User: The target is a PqqD family protein from Planctomycetota.

Target sequence: MSNKQCAFVKRGKNTCRNPAIEGFDFCKSHIDQIDSVLRYKVPDHVRLESSSNELGFIFDANLGHVYYLNTPGTYIFSLMKENKPLPEIVRMVSKRYRVDSTKVLSDFRDFYNNLVDLGLIAKHEAS

Starting minibinder: MKLSEKEEEIIIAFAYALLLKRNGELSEKDEKILDKKMEKVDKKIEKETGGKNYLPKIVFFDLMKKIRKNAPRLKKLVKELIKKQ

Folding the sequences together gives this model.
């Protein structure tokens, strides 16, 4: 039993009655919705190359930087390049590695922030 | 993290080999040989960055400076690593 209600607010009004997931301020549905509206774009000059064993490298053609990705990072970044929605990425990673989806979401946000800090994805791009 | 000069050469050669793969210039047989060599380096990277885990990790190596230094011999280096399986 969660001790707190989901804190999601739409147009200044909290209408969600779902319990928040332990360790988060939001229920699973609103975690998925909030993170699914995180817009990112992998720039065309940022390329992923990987082996059949999913060992991979990111090549930033503008800065001339090369980054190594472990196999989970290569998998996740490939899904991001395919523009998979965040809830689908979380589900696929959770299944593949048998890790709880809440843990996967937390780890993905850390990875996402690192990619943004390195300039390898744009956090938000108006369509 | 501290990698040996040889381990760095393997990383550089592997990164270049993936570019060859993209251009259709790397056979699946040769890729598999290079994968095995890179797996040993990957295990060391995993160990030194917090052990084996399922977490996505990204590690910056200043490989472009070394790629420029080795550009005349990168293709030869890849072939040498494949030959020494």
């Amino acid at each position: 039993m969660s001790n707190k209600q989901c804190a999601f607010v739409k147009r200044g009004k909290n209408t969600c009655r779902n319990p928040a997931i332990e360790g988060f301020d939001f229920c699973k549905s609103h975690i998925d919705q909030i993170d699914s509206v995180l817009r990112y774009k992998v720039p065309d000059h940022v390329r992923l190359e990987s082996s059949s064993n999913e060992l991979g490298f990111i090549f930033d053609a503008n800065l001339g930087h090369v980054y190594y990705l472990n196999t989970p990072g290569t998998y996740i970044f490939s899904l991001m390049k395919e523009n998979k929605p965040l809830p689908e990425i979380v589900r696929m990673v959770s299944k593949r590695y048998r890790v709880d989806s809440t843990k996967v979401l937390s780890d993905f946000r850390d990875f996402y922030n690192n990619l943004v800090d390195l300039g390898l994805i744009a956090k938000h791009e108006a369509s | 993290m501290k990698l040996s000069e040889k381990e760095e050469e393997i990383i550089i050669a592997f990164a270049y080999a993936l570019l060859l793969k993209r251009n259709g210039e790397l056979s699946e047989k040769d890729e598999k040989i290079l994968d095995k060599k890179m797996e040993k380096v990957d295990k060391k990277i995993e160990k030194e960055t917090g052990g084996k885990n399922y977490l996505p990790k990204i590690v910056f190596f200043d490989l472009m400076k070394k790629i420029r230094k080795n550009a005349p011999r990168l293709k030869k280096l890849v072939k040498e690593l494949i030959k020494k399986q």

All structures and binding effects here are computed, not measured.

In the binder's first helix, I11 rests on target F57. In its third, L63 lies against target F57 and V66, and I67 grazes V66. Is I11E+L63V+I67K worth pursuing for binding?

Reply: No, it is predicted to bind far worse, and the starting design remains the incumbent. The mutant has no reliable pose, so its contacts are unknown. Two new charges and a shorter side chain probably suit this hydrophobic patch poorly, though no mutation can be singled out.

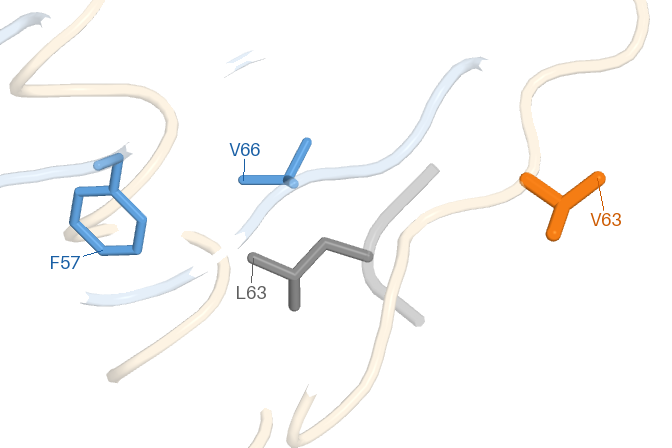
L63V near target F57 and V66, with the mutant laid onto the earlier pose, the old side chain gray, the new one orange and target residues blue. Dashes in these pictures mark polar contacts in a single prediction; the description keeps to bonds found in a majority of the models.

User: Binder L19, in the first helix, contacts target F59. Is L19Y expected to increase affinity?

Reply: No, a decrease is expected. The model cannot place this mutant with confidence, so it is only a guess that tyrosine is too bulky or polar for the spot.

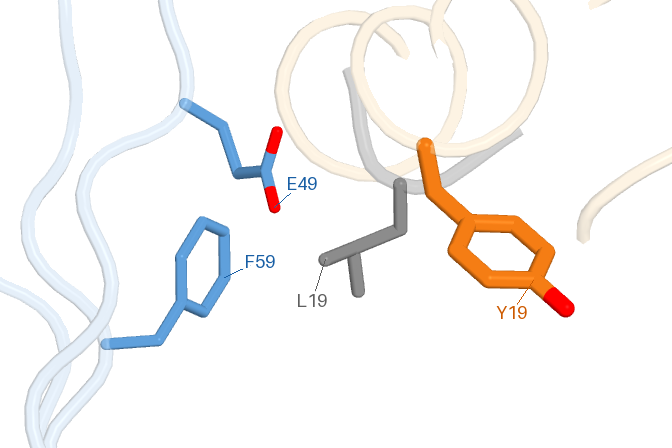
L19Y with target E49 and F59.

User: Along the binder's second helix, M38 touches target L55 and Y68, E39 hydrogen-bonds to target N53, and I45 meets Y68. Will the target be bound less tightly after M38V+E39G+I45M?

Reply: Yes, less tightly, by prediction. M45 still reaches Y68, but V38 keeps only L55, and G39 loses the N53 bond. Binder D35 gains a bond to target S52, while binder K21 loses one to target S50. Reduced packing and a helix-loosening glycine could both contribute.

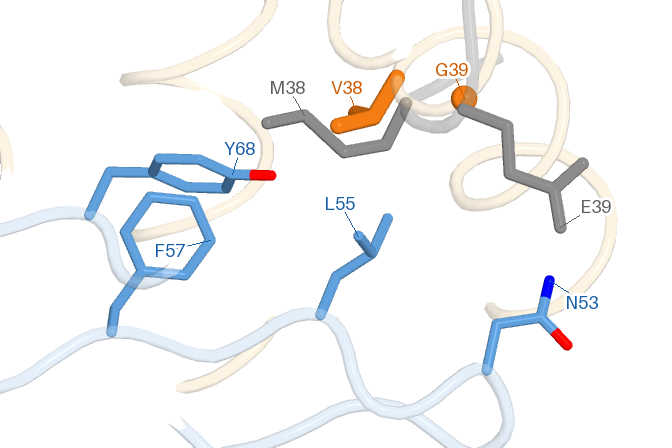
M38V and E39G with target N53, L55, F57 and Y68.

User: In the loop before the binder's strand, P56 touches target P72, I76 and F111, and K57 makes backbone hydrogen bonds with target N70. On the strand, F60 lies against target H65 and Y67. What does P56A+K57R+F60Y do to the strength of the complex?

Reply: It is predicted to strengthen it, and this mutant becomes the incumbent. R57 and Y60 keep their predecessors' contacts, while A56 retains only F111. The contacts don't explain the gain, and the credit belongs to the three mutations as a set.

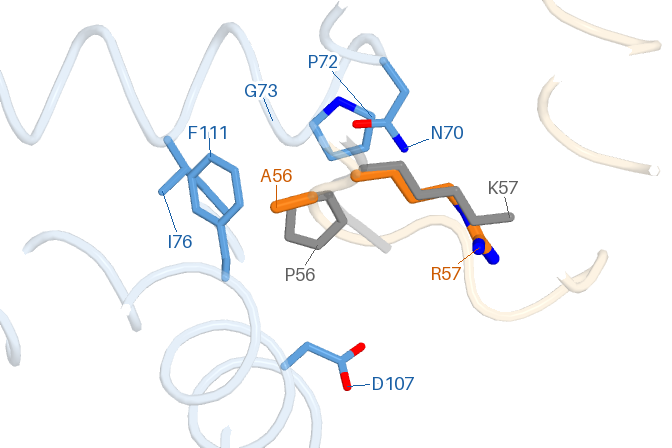
P56A and K57R with target N70, P72, G73, I76, D107 and F111.

User: Binder F14, in the first helix, covers target L55 and F57, and A56 touches target F111. Could F14R+A56D weaken the interaction?

Reply: Yes, the prediction is a large weakening, with a shifted pose. R14 keeps only F57. D56 leaves F111 and forms a salt bridge with target K103, but sits near the like charge of target D107. Hydrogen bonds to target S50 and N53 also vanish. Putting charges on two hydrophobic contacts probably costs more than the salt bridge returns.

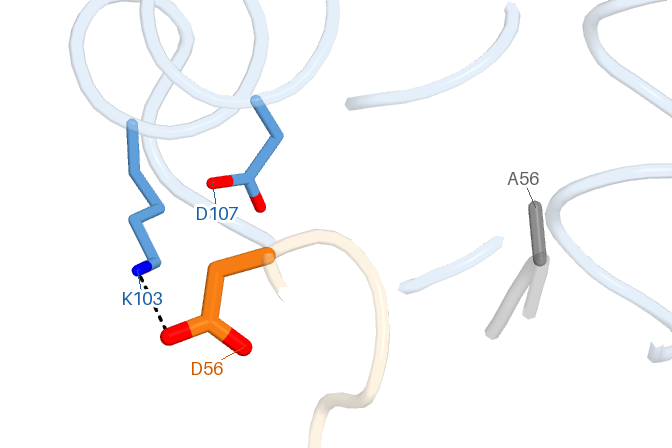
A56D with target K103 and D107, the old binder laid onto the new pose.

User: Binder K21, in the first helix, hydrogen-bonds to the backbone of target S50. M38 touches target L55 and Y68, and M64, in the third helix, lies on target G64. Is K21R+M38N+M64F worth pursuing?

Reply: No, predicted binding is much worse. R21 only brushes target S50 through S52, N38 loses Y68, and F64 hardly meets G64. All three sites loosen, so the loss is probably shared.

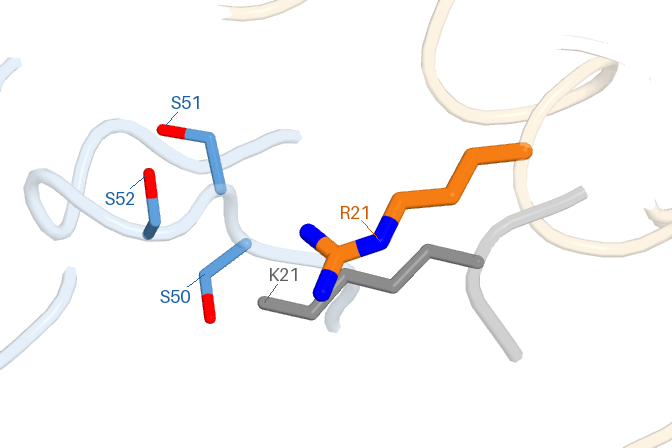
K21R with target S50, S51 and S52.

User: Binder E31, in the second helix, touches target S51 and hydrogen-bonds to the backbone of target S52. Is E31Y expected to raise affinity?

Reply: No, it is expected to lower it. Y31 stays on S51 and bonds to target E54 instead of S52. Despite some new contacts nearby, binder L19 loses target F59 and binder K21 loses its S50 bond. The large ring may disturb how the neighboring helix sits.

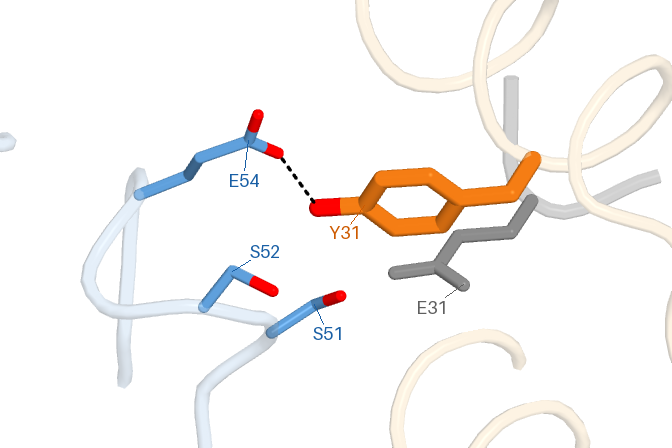
E31Y with target S51, S52 and E54.

User: Starting again from that glutamate and its contacts with target S51 and S52, will the target be held less tightly after E31S?

Reply: Yes, the modelled grip is looser. S31 finds no lasting partner, and binder K21 again loses its bond to target S50. In these surroundings, serine apparently gives up the glutamate's contacts without replacing them.

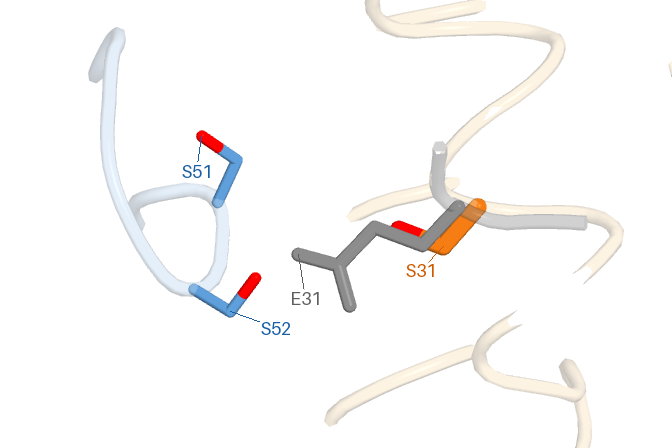
E31S with target S51 and S52.

User: Back at binder K21, which bonds to the target's S50 backbone, what does K21R alone do to the complex?

Reply: It weakens it in the prediction, though less than the triple mutant containing it. R21 keeps the bond and adds contact with target S51. Target E49 gains packing from binder L19 but loses it from binder R22. The broader arginine tip may unsettle its neighbor, but the contacts give no clear cause.

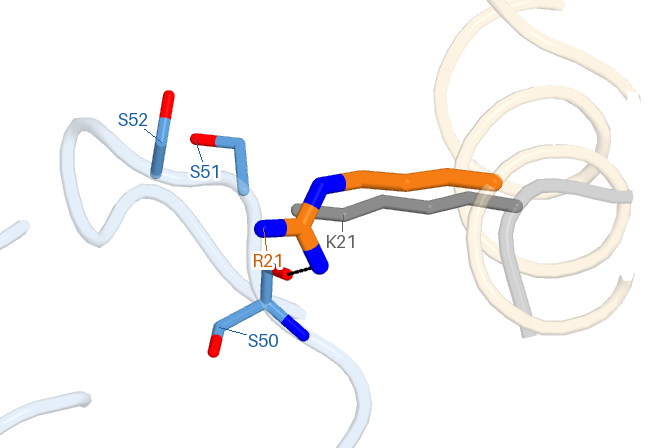
K21R with target S50, S51 and S52.

User: Binder D42, in the second helix, touches and hydrogen-bonds to target Y68, while L63 rests on target V66. Could D42I+L63I weaken the interaction?

Reply: Yes, a weaker interaction is predicted. I42 lies against target L55 and Y68 but cannot make the hydrogen bond, and I63 has no persistent contact. Binder M38 also loses Y68. Either the missing bond or a poorer fit of the branched side chains could be responsible.

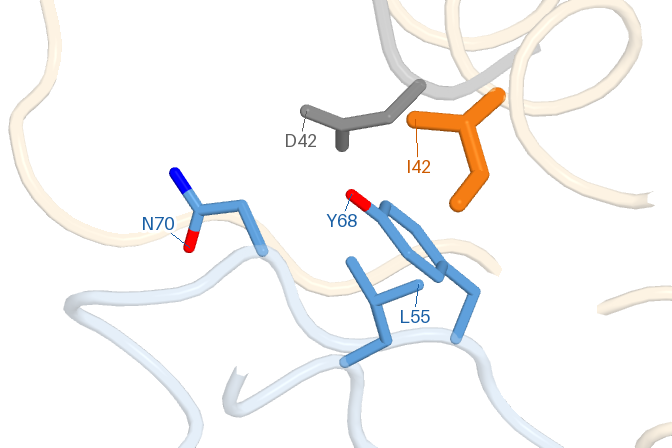
D42I with target L55, Y68 and N70.

User: Binder L18, in the first helix, nestles among target E49, S50, S51 and F57, and E39 bonds to target N53. Is L18Y+E39D worth pursuing?

Reply: No, computed binding is far worse. Y18 keeps only S51 and F57, the shorter D39 merely skims N53 and target L55, and binder F14 comes off both L55 and F57. Tyrosine may wedge the helix away from the target, though its effect is not isolated.

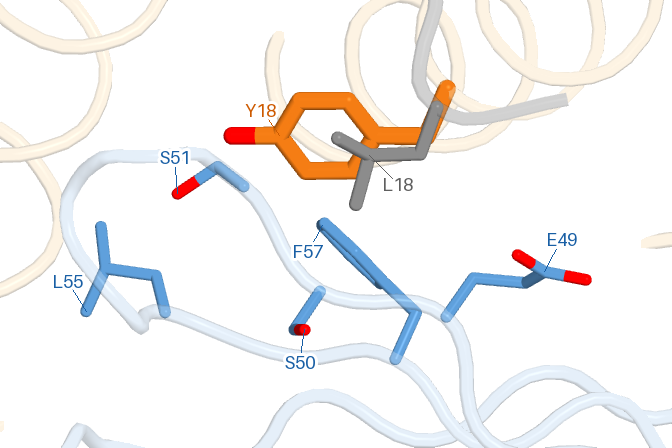
L18Y with target E49, S50, S51, L55 and F57.

User: Binder I45 sits against the ring of target Y68. Is I45K expected to increase affinity?

Reply: No, a large drop is expected, and no trustworthy pose emerges. Methionine kept this contact in an earlier mutant, so the likely trouble is a charge where nonpolar packing is needed.

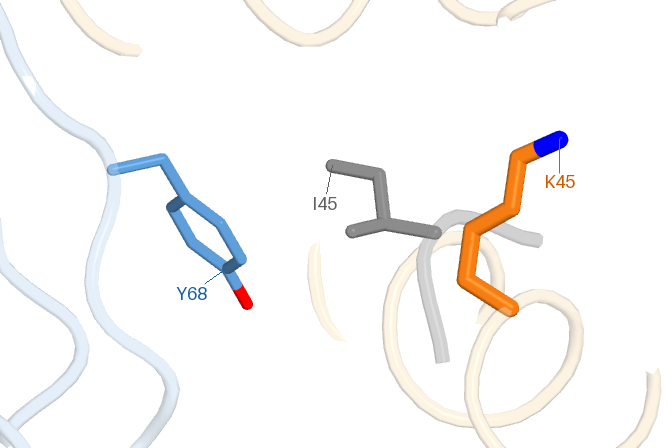
I45K with target Y68.

User: In the binder's second helix, D35 hydrogen-bonds to target S51 and touches target N53, and E39 bonds to N53. Will the target be bound less tightly after D35L+E39M?

Reply: No, tighter binding is predicted, making this the new incumbent. L35 settles against target S51, E54 and L55, while M39 lightly touches the last two. Binder E31 swaps its S52 bond for one to S51, and binder F14 loses L55. Covering more surface and removing two acids near E54 plausibly outweighs the lost bonds, although the two mutations' shares are unknown.

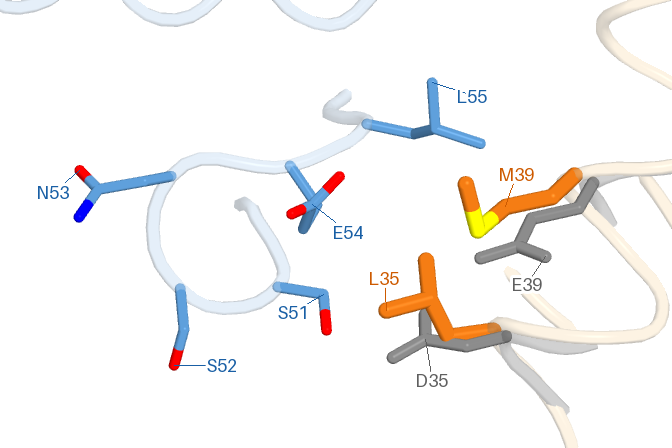
D35L and E39M with target S51, S52, N53, E54 and L55.

User: Binder V59, on the strand, pairs backbone to backbone with target Y68. What does V59T do to the strength of the complex?

Reply: It is modelled to weaken it. The backbone bond survives, but binder L18, L35 and R57 lose packing on target S51, E54 and N70, respectively. Threonine is shaped like valine, so its polar hydroxyl is the likely problem.

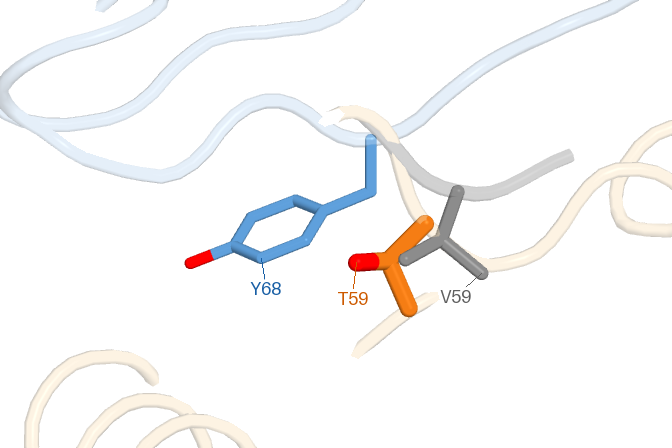
V59T with target Y68.

User: Binder L19 still contacts target F59. Could L19Q weaken the interaction?

Reply: Yes, that is the prediction. Q19 makes only glancing contact with target R47, E49 and F59, and binder M64 leaves target G64. Taken with L19Y, this suggests the site favors a nonpolar side chain of moderate size.

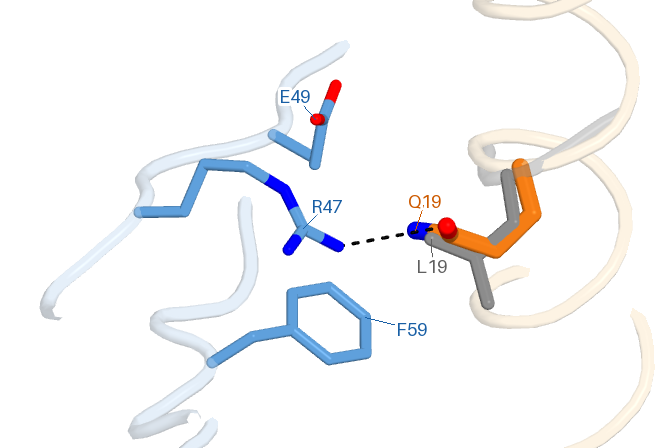
L19Q with target R47, E49 and F59.

User: Binder L63 leans on target V66. Is L63M worth pursuing?

Reply: Not for binding, which is predicted to stay about the same, so the incumbent keeps leucine. M63 touches V66 too, and a flexible hydrophobic chain seems to serve equally well.

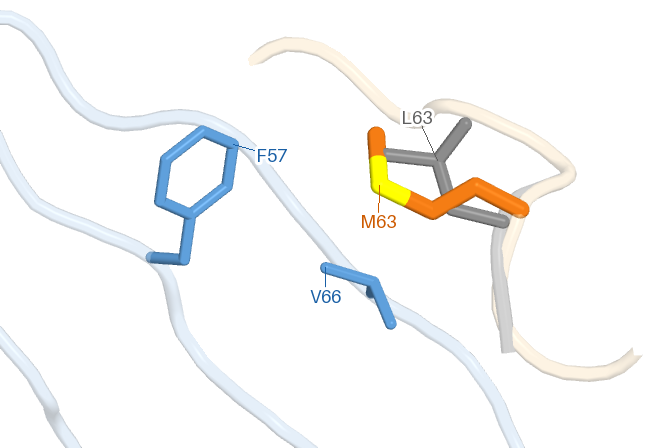
L63M with target F57 and V66.

User: Binder Y60 lies across target H65 and Y67. Is Y60R expected to increase affinity?

Reply: No real change is expected, and tyrosine stays. R60 keeps both contacts and adds a hydrogen bond to H65. Its long chain and flat tip can presumably stand in for a ring.

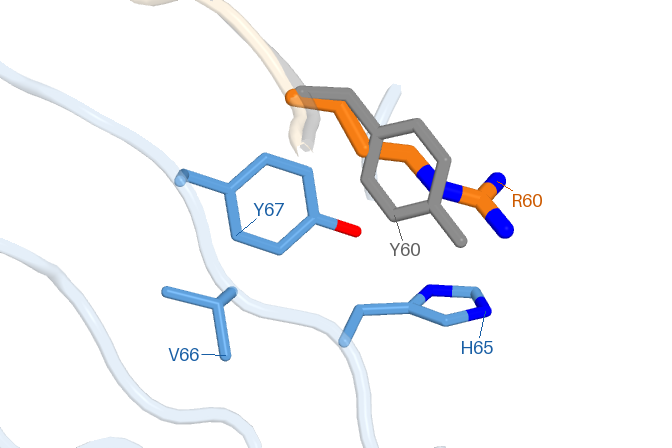
Y60R with target H65, V66 and Y67.

User: Returning to binder V59 and its backbone pairing with target Y68, will the target be bound less tightly after V59D?

Reply: Yes, according to the model. The pairing persists, so the contacts don't account for the loss. Aspartate is a poor strand former and, like threonine, brings polarity to a position that seems to prefer none.

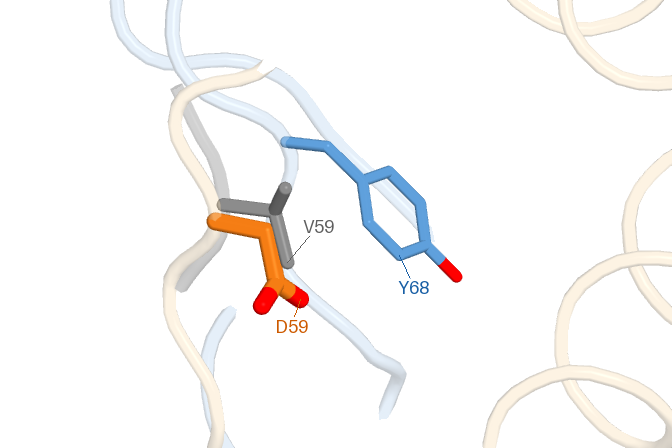
V59D with target Y68.

User: In the incumbent, binder E31 touches and hydrogen-bonds to target S51. What does E31S do to this complex?

Reply: It is predicted to strengthen it, and the mutant takes over as incumbent. S31 keeps a bond to S51, binder E28 gains bonds to the side chain and backbone of target S52, and binder F14 regains target L55. The same mutation lowered predicted binding before D35L+E39M. With D35 no longer claiming S51, serine may be free to bond there, and its small size may let E28 approach.

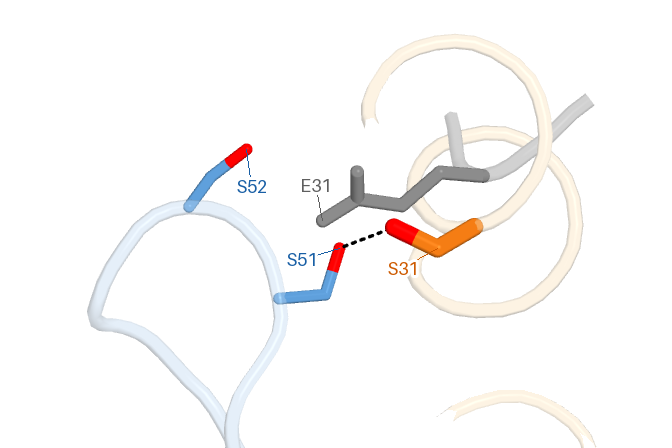
E31S with target S51 and S52.

User: Which design is best overall, and what does this target want from a binder?

Reply: The best is that last mutant, P56A+K57R+F60Y+D35L+E39M+E31S relative to the start. Its modelled interface is confident, and its predicted binding is far better than the starting design's.

Final sequence: MKLSEKEEEIIIAFAYALLLKRNGELSEKDSKILLKKMMKVDKKIEKETGGKNYLARIVYFDLMKKIRKNAPRLKKLVKELIKKQ

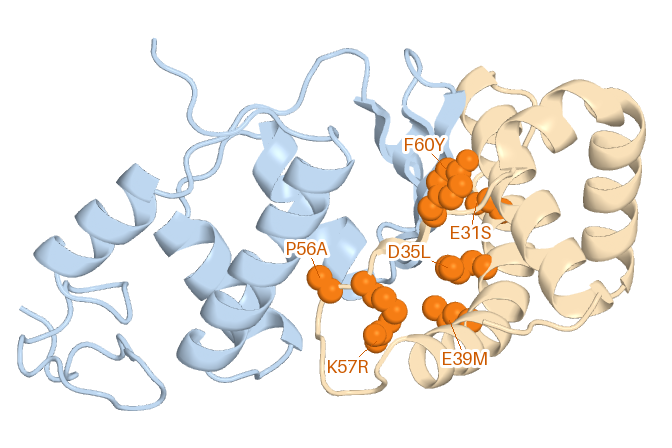
The final complex, with the target pale blue, the binder pale orange and side chains that differ from the start as orange spheres.

The predictions favor hydrophobic cover over the target's strands: binder I11, F14, A15 and L18 on target F57, L19 on target F59, L35 and M38 on target L55, I45 on target Y68, and leucine or methionine at binder 63 on target V66.

They also favor backbone pairing from binder residues 57, 59 and 61 to target N70, Y68 and V66, with a nonpolar valine at 59. Binder A56 and I58 meet target F111, though I58 is never varied. Binder position 60 accepts tyrosine or arginine.

Polar contacts complete the modelled interface: binder K21 with target S50, R22 with target E49, D42 with target Y68, and E28 with target S52. Serine at binder 31 is favored only once L35 and M39 are present.

The predictions argue against charges at the hydrophobic contacts, most clearly binder 45, and against polar side chains at 19 and 59, tyrosine at 31 and probably 18, and arginine in place of K21.